Q: The target is the MpsC domain-containing protein of a Bacillota Na+-translocating membrane potential-generating system, possibly just one domain: MKHPGQMVSAEQLIERQIARLIKENIGKGPVSTEVKITEDLVVCCFEGYLTKAEELIIGSGYSEKIIEYRSRYVTQCISEIETILKEILNRKIKSFFPSWIPEKNLACWTIFLD

The starting binder is an antibody Fv: VH: QVQLQESGPGLVKPSETLSLTCTVSGFTDNDYFIHWVRQAPGKGLEWLGVINLEGETEYNTPFTSRLTISVDTSKNQFSLKLSSVTAADTAVYYCARTKYLPFDHWGQGTLVTVSS VL: EIVLTQSPDFQSVTPKEKVTITCRASQSVLNLVHWYQQKPDQSPKLLIKHASVLLSGIPSRFSGSGSGTDFTLTINSLEAEDAATYYCQQGFALPLTFGQGTKLEIK

Structure prediction before any mutation:
């Protein structure tokens, strides 16, 4: 359920833009995206990001390959993610730490701001 | 270039509904928000609410029972309706845009006077 | 609701002098404070975004600083055209709120 006051908050704007970026680049966006911002930290948590094809191969023990693919892909998108953060927060990325749990269709990105 | 223009009647009787339209042009994409902000004579700026192109809205708490903001994308028009007006609703009403930045574009404003 | 309190409410200023306007937020708004200039019978005009980023076309005598709860707009050498009302605004959370305004007049 959406909370009052979140449509145009910095957190909500980042959620929308990152979910859009993932959908444009992968073909499917996450079912939900939650962003929390502190002074120097942005945490992005995703549910339901796996494509149908990825879901089918989880049961075959391919979780490590999904993690490798997703991690390589997000590394190629770091400059686009930084553009989003610069436009909304006027901040740059210092360090980027993606974490993935494909078995649960969950992910969390920890972004340290410069 | 993005332009916004408010229009509507300048005089509204107490207890009636104030109705305004914001006509927008020069949009290059669809990921922006339209806000309504008002300013009573000699007073500061008061944010009323916001709408996106899907028609989702958020309203400032004092106005949740009286305010309706809507969009007609086929006409590039955003509407404001404020019901049960009193003299306290006399103000210049602005529509304004945000995208990733603050209010970067404002309409010229339209004065609405609530008077018998 | 995040309250923004500006100081002063009003100031009469001699041309060429330095003017400082402060804006204090009731809670941290990170760097998401923006400054507007409004002349009589005109809509507000954005001067500074993200506390310190000057918009294109705004004279370099304008500057901004601050983060968290305390923010400052500075006009280093006031010109007659700078007579106006100035507002700070937070973009951190809804409802979006403005300071009460600071009116500058020329002596």
């Amino acid at each position: 359920m959406k909370h009052p006051g979140q449509m145009v908050s910095a957190e909500q704007l980042i959620e929308r833009q990152i979910a859009r970026l993932i959908k444009e680049n992968i073909g499917k966006g996450p079912v939900s995206t939650e962003v929390k911002i502190t002074e120097d930290l942005v945490v992005c948590c995703f549910e339901g990001y796996l494509t149908k094809a990825e879901e089918l191969i989880i049961g075959s023990g391919y979780s490590e390959k999904i993690i490798e693919y997703r991690s390589r892909y997000v590394t190629q998108c770091i400059s686009e993610i930084e553009t989003i953060l610069k436009e909304i927060l006027n901040r740059k990325i210092k360090s980027f730490f993606p974490s993935w749990i494909p078995e649960k269709n969950l992910a969390c990105w920890t972004i340290f701001l410069d | 270039q993005v332009q916004l223009q408010e229009s509507g009647p300048g005089l509204v009787k107490p207890s009636e509904t104030l109705s305004l339209t914001c006509t927008v042009s020069g949009f290059t994409d669809n990921d922006y928000f339209i806000h309504w902000v008002r300013q009573a004579p000699g007073k500061g700026l008061e944010w009323l609410g916001v709408i996106n192109l899907e028609g989702e809205t958020e309203y400032n708490t004092p106005f949740t029972s009286r305010l309706t903001i809507s969009v007609d994308t086929s006409k590039n028009q955003f509407s404001l309706k404020l019901s049960s007006v009193t003299a306290a609703d006399t103000a210049v009403y602005y529509c304004a845009r945000t995208k990733y930045l603050p209010f970067d574009h404002w309409g010229q404003g339209t004065l609405v006077t609530v008077s018998s | 609701e995040i309250v923004l309190t500006q100081s002063p409410d009003f100031q009469s200023v001699t041309p060429k002098e330095k003017v400082t306007i402060t804006c204090r937020a009731s809670q941290s708004v990170l760097n998401l404070v923006h400054w507007y200039q409004q002349k009589p019978d005109q809509s507000p005009k954005l001067l500074i975004k993200h506390a310190s980023v000057l918009l294109s076309g705004i004279p370099s005598r304008f500057s901004g600083s601050g983060s968290g709860t305390d923010f400052t707009l500075t006009i280093n050498s006031l010109e007659a055209e700078d007579a106006a009302t100035y507002y700070c605004q937070q973009g951190f959370a809804l409802p979006l709120t403005f300071g009460q305004g600071t009116k500058l007049e020329i002596k």

Where do they meet?

A: Around the target's G5–S9 loop, the helix bearing L13, R16, Q17 and R20, and a patch from E87 to N90. All structures here are computed models, and every binding outcome is a prediction drawn from them. Binder residues are marked heavy or light and numbered sequentially along each chain; unmarked residues are the target's. Each candidate is built on and compared with the template, the best design so far.

Q: Does heavy D31→T + E58→Q + Y100→N weaken binding?

A: Yes, predicted binding is far weaker. In the template, heavy D31 pairs with R20, heavy E58 contacts G5 and M7, and heavy Y100 lies against Q17, E87 and I88. The candidate cannot be placed reliably, and no single swap can be blamed.

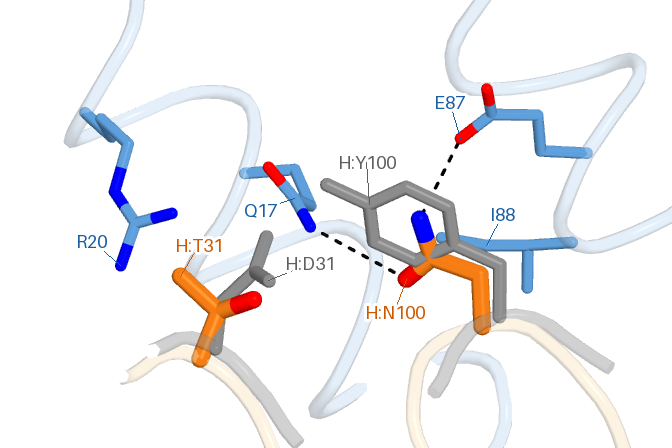
Heavy Y100→N and D31→T with target Q17, R20, E87 and I88, showing old side chains gray, new ones orange and target residues blue. Only one of the repeated predictions is pictured each time, with dashes for its possible hydrogen bonds; the text follows the consensus of the predictions, so the two can differ.

Q: Heavy F33→Y + heavy Y100→F + light A93→S: keep or toss?

A: Keep; predicted binding improves, making this the template. Heavy Y33 retains the ring's contacts with M7, V8 and L13 and adds a hydrogen bond to R16. Heavy F100 loses the hydrogen bond to Q17 but stays packed, light S93 grazes Q6 and S9, and light L94 reaches Q6. The credit cannot be divided.

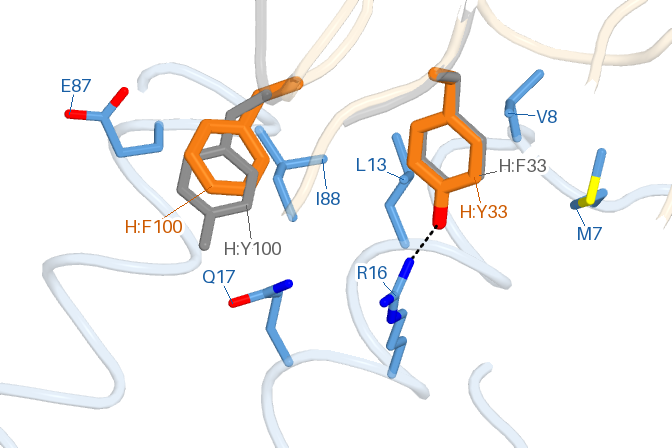
Heavy F33→Y and Y100→F with target M7, V8, L13, R16, Q17 and I88.

Q: After heavy L101→G, does the binder attach better?

A: Yes, it is predicted to, and this becomes the template. The leucine has no steady contact, while glycine just brushes L13. Heavy D31 now rests against R20, and light L96 against V8, so removing bulk may help other residues settle.

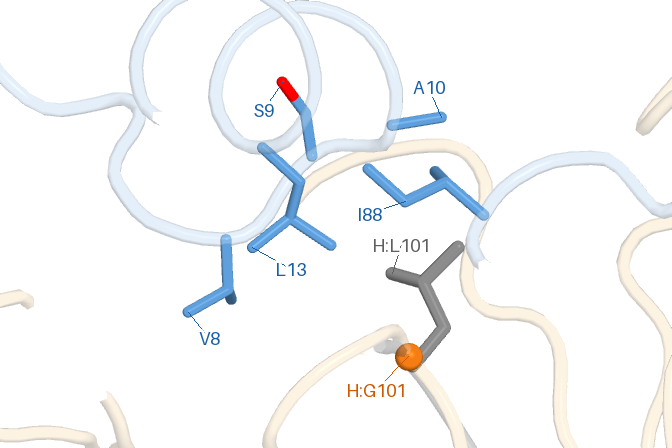
Heavy L101→G with target V8, S9, A10, L13 and I88.

Q: Which way does affinity move with heavy D31→P + heavy E54→D + light N31→S?

A: Sharply downward, as modelled. Proline cannot keep heavy D31's salt bridges to R16 and R20 or its hydrogen bond to Q17. The shorter heavy D54 hardly reaches R16, and light S31 drops the bond to L89's backbone. A new hydrogen bond from heavy N30 to R20 apparently cannot compensate.

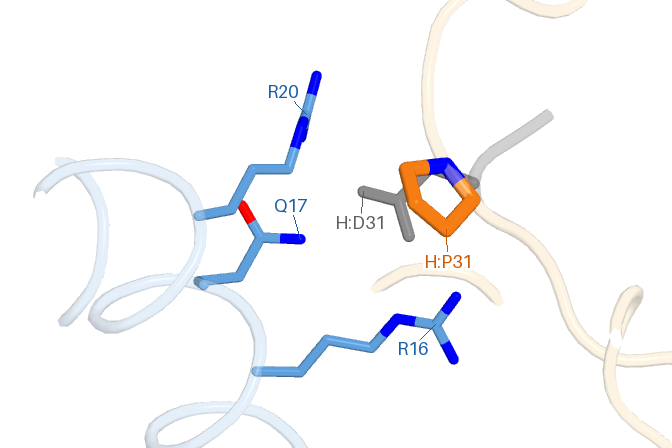
Heavy D31→P with target R16, Q17 and R20.

Q: Does heavy F100→Y make a weaker binder?

A: No, predicted binding is about unchanged, and the template stays. Both rings lie against E87 and I88, though tyrosine loses the Q17 contact. The hydroxyl seems to offer no net benefit.

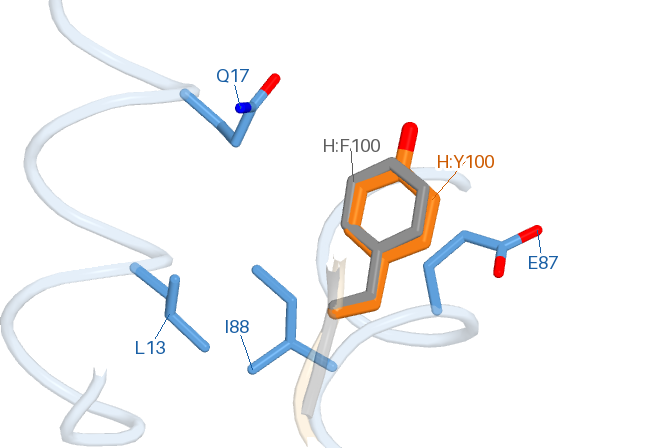
Heavy F100→Y with target L13, Q17, E87 and I88.

Q: Keep or toss heavy Y33→L?

A: Toss; computed binding is far worse. Leucine meets M7 and V8 but misses L13, and contacts elsewhere with R16, Q17 and Q6 disappear. Being hydrophobic appears insufficient without the ring's reach.

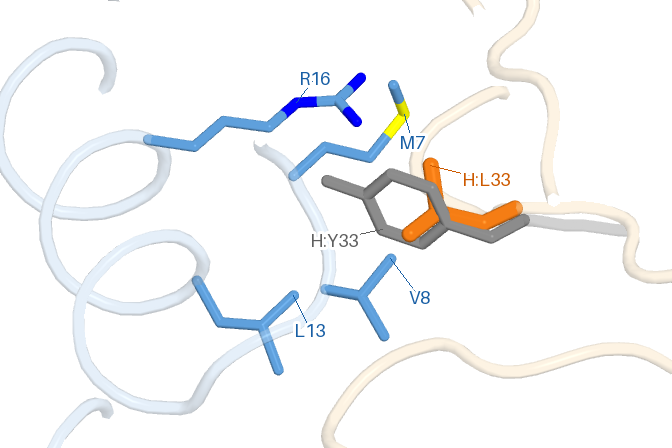
Heavy Y33→L with target M7, V8, L13 and R16.

Q: Is attachment better with heavy Y33→M?

A: No, it is expected to be much poorer. Flexible methionine also misses L13, while packing is lost between heavy D31 and R20 and between heavy F100 and Q17. A rigid ring may help hold the binder against this helix.

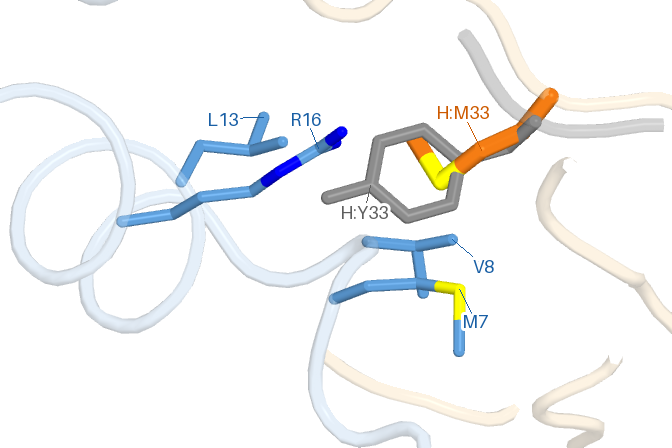
Heavy Y33→M with target M7, V8, L13 and R16.

Q: Where does affinity go with heavy Y33→F + heavy F100→A + light L30→F?

A: Far downward in the prediction, with no trustworthy placement from which to read new contacts. Alanine removes the ring facing Q17, E87 and I88, and light L30, which meets I37 and E39, is replaced by something bulkier. Those are likelier causes than heavy F33, which fits in the starting design, but none is isolated.

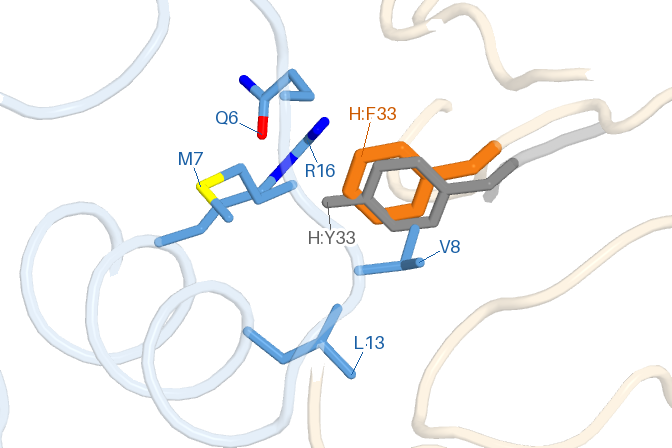
Heavy Y33→F with target Q6, M7, V8, L13 and R16.

Q: Does heavy Y33→D weaken binding?

A: Yes, greatly, in the model. Aspartate gains a salt bridge to R16, but heavy E54 loses its own, and of the ring's three hydrophobic partners only V8 remains. A charge pair seems a poor trade for that packing.

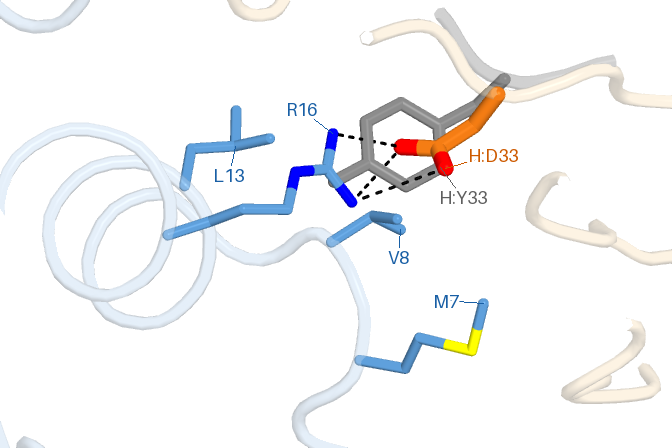
Heavy Y33→D with target M7, V8, L13 and R16.

Q: Light G91→S: keep or toss?

A: Either; predicted binding is about the same, so the template retains glycine. Both residues merely skim V8, S9 and A10.

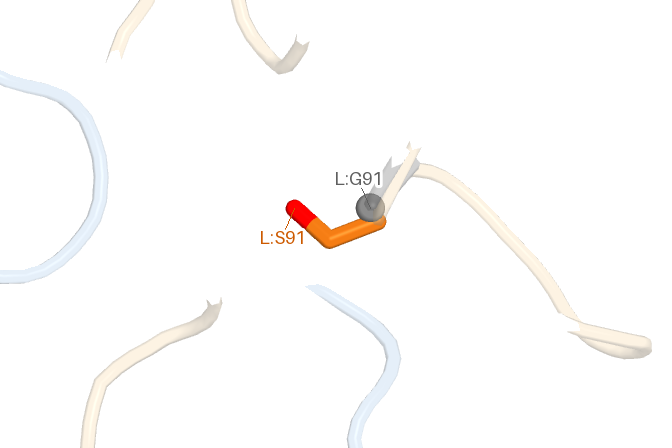
Light G91→S, with no target residue close enough to draw.

Q: Does the binder attach better after light L94→A?

A: Yes, modelled attachment improves, and this becomes the template. Leucine's packing against Q6 and V8 gives way to a hydrogen bond from the alanine backbone to S9. Heavy E58 also trades packing against M7 for a bond to its backbone. The smaller side chain may let the target's loop align for these bonds.

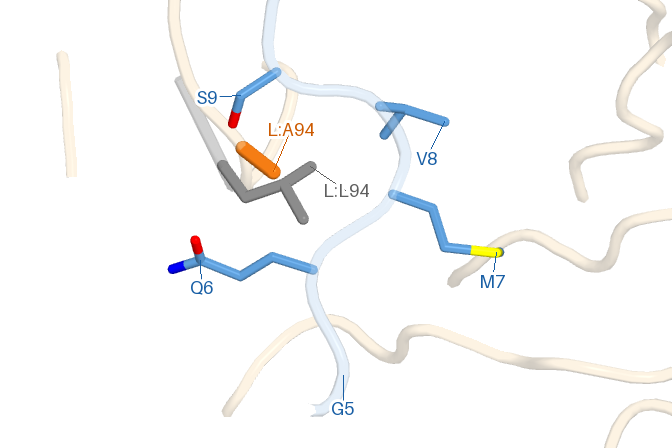
Light L94→A with the target's G5–S9 loop.

Q: Which direction does affinity take with heavy H35→F + light N31→P + light H50→Y?

A: Steeply downward, as computed. Heavy F35 still meets V8, but light P31 loses the hydrogen bond to L89's backbone, and light Y50 bonds to the backbone of E87 but no longer I88. Light A94's bond to S9 goes too. Together, these losses plausibly explain the drop.

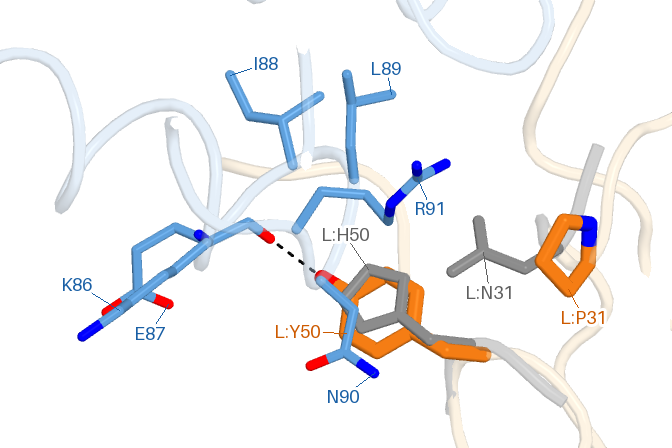
Light H50→Y and N31→P with target E87, I88, L89 and N90.

Q: Is binding weaker with heavy Y33→N?

A: Yes, it is predicted to be weaker. Small, polar asparagine only grazes M7 and leaves V8 and L13. Heavy H35 also loses V8, heavy F100 loses Q17, and light A94 loses its bond to S9.

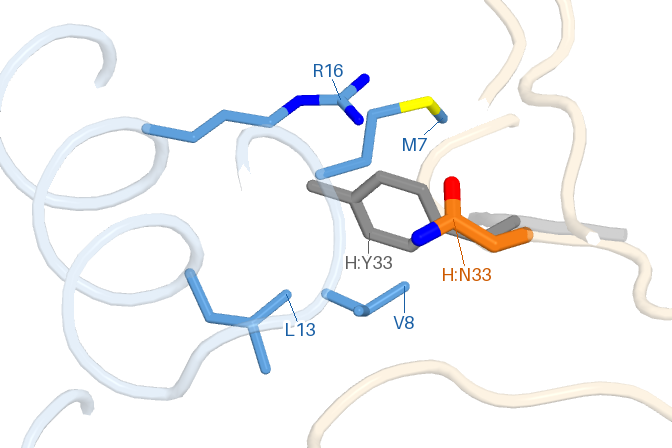
Heavy Y33→N with target M7, V8, L13 and R16.

Q: Keep or toss heavy E54→A?

A: Either; computed binding is about unchanged, and the template stands. The salt bridge to R16 vanishes without evident cost, perhaps because heavy D31 also pairs with that arginine.

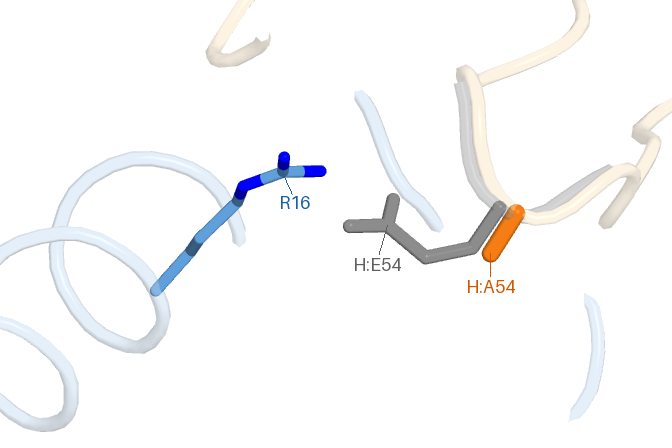
Heavy E54→A with target R16.

Q: Does heavy Y33→S + heavy F100→Y + light L30→R improve attachment?

A: No, the binder is expected to attach less well. Light R30 turns a glancing contact into a salt bridge with E11 and a hydrogen bond to I37's backbone, and heavy Y100 preserves the ring's packing. Heavy S33, however, has no steady contact. Given the single swaps at that position, this is the likeliest cause.

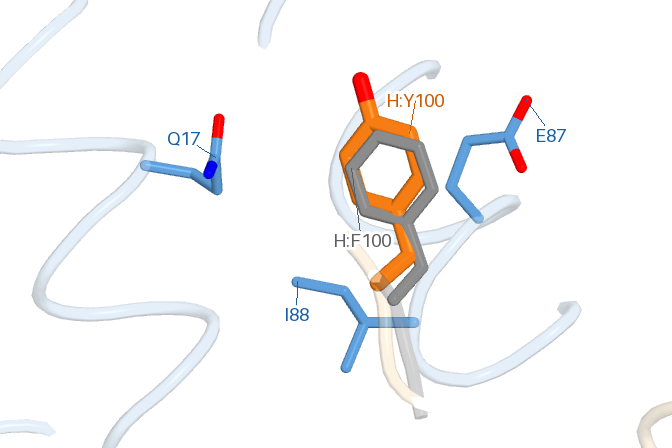
Heavy F100→Y with target Q17, E87 and I88.

Q: Which way does affinity move with heavy V50→T?

A: Predicted affinity stays about put, so the template keeps valine. Similarly shaped threonine retains V8 but loses M7. New contacts with V8, from heavy W47 and heavy E58, may offset that.

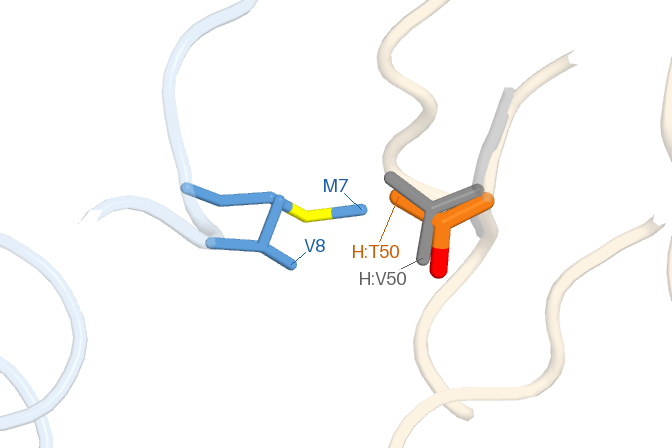
Heavy V50→T with target M7 and V8.

Q: Which design is best overall?

A: The one carrying heavy F33→Y + Y100→F + L101→G and light A93→S + L94→A. It is predicted to bind far better than the start, with a confidently modelled interface: VH: QVQLQESGPGLVKPSETLSLTCTVSGFTDNDYYIHWVRQAPGKGLEWLGVINLEGETEYNTPFTSRLTISVDTSKNQFSLKLSSVTAADTAVYYCARTKFGPFDHWGQGTLVTVSS VL: EIVLTQSPDFQSVTPKEKVTITCRASQSVLNLVHWYQQKPDQSPKLLIKHASVLLSGIPSRFSGSGSGTDFTLTINSLEAEDAATYYCQQGFSAPLTFGQGTKLEIK

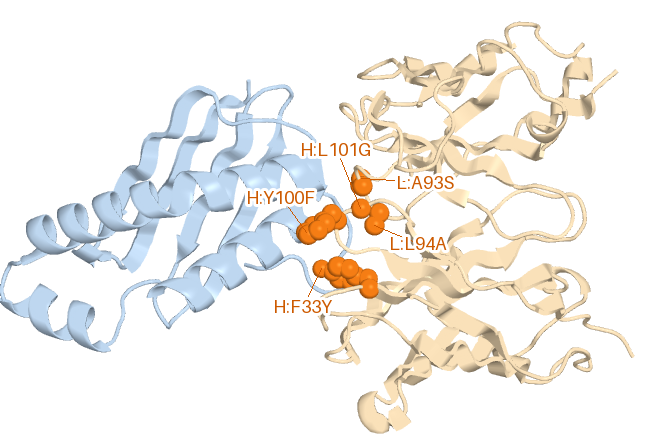
The final complex, with the target pale blue, the binder pale orange and side chains that differ from the start as orange spheres.

Q: What does this target want from a binder?

A: The predictions most clearly favor an aromatic ring at heavy 33, spanning M7, V8 and L13; the aliphatic, acidic and small polar replacements all fare worse. At heavy 100, phenylalanine and tyrosine serve about equally against E87 and I88. Small residues are favored at heavy 101 and light 94.

The predictions also favor keeping acidic heavy D31 beside R16 and R20, and the hydrogen-bonding light N31 and light H50 along the E87–L89 backbone. Avoid proline at position 31 of either chain, and avoid losing the heavy 100 ring, though all this rests on combined swaps. Heavy 50, heavy 54 and light 91 tolerate the swaps tried, and new salt bridges do not appear to repay the loss of the heavy 33 ring.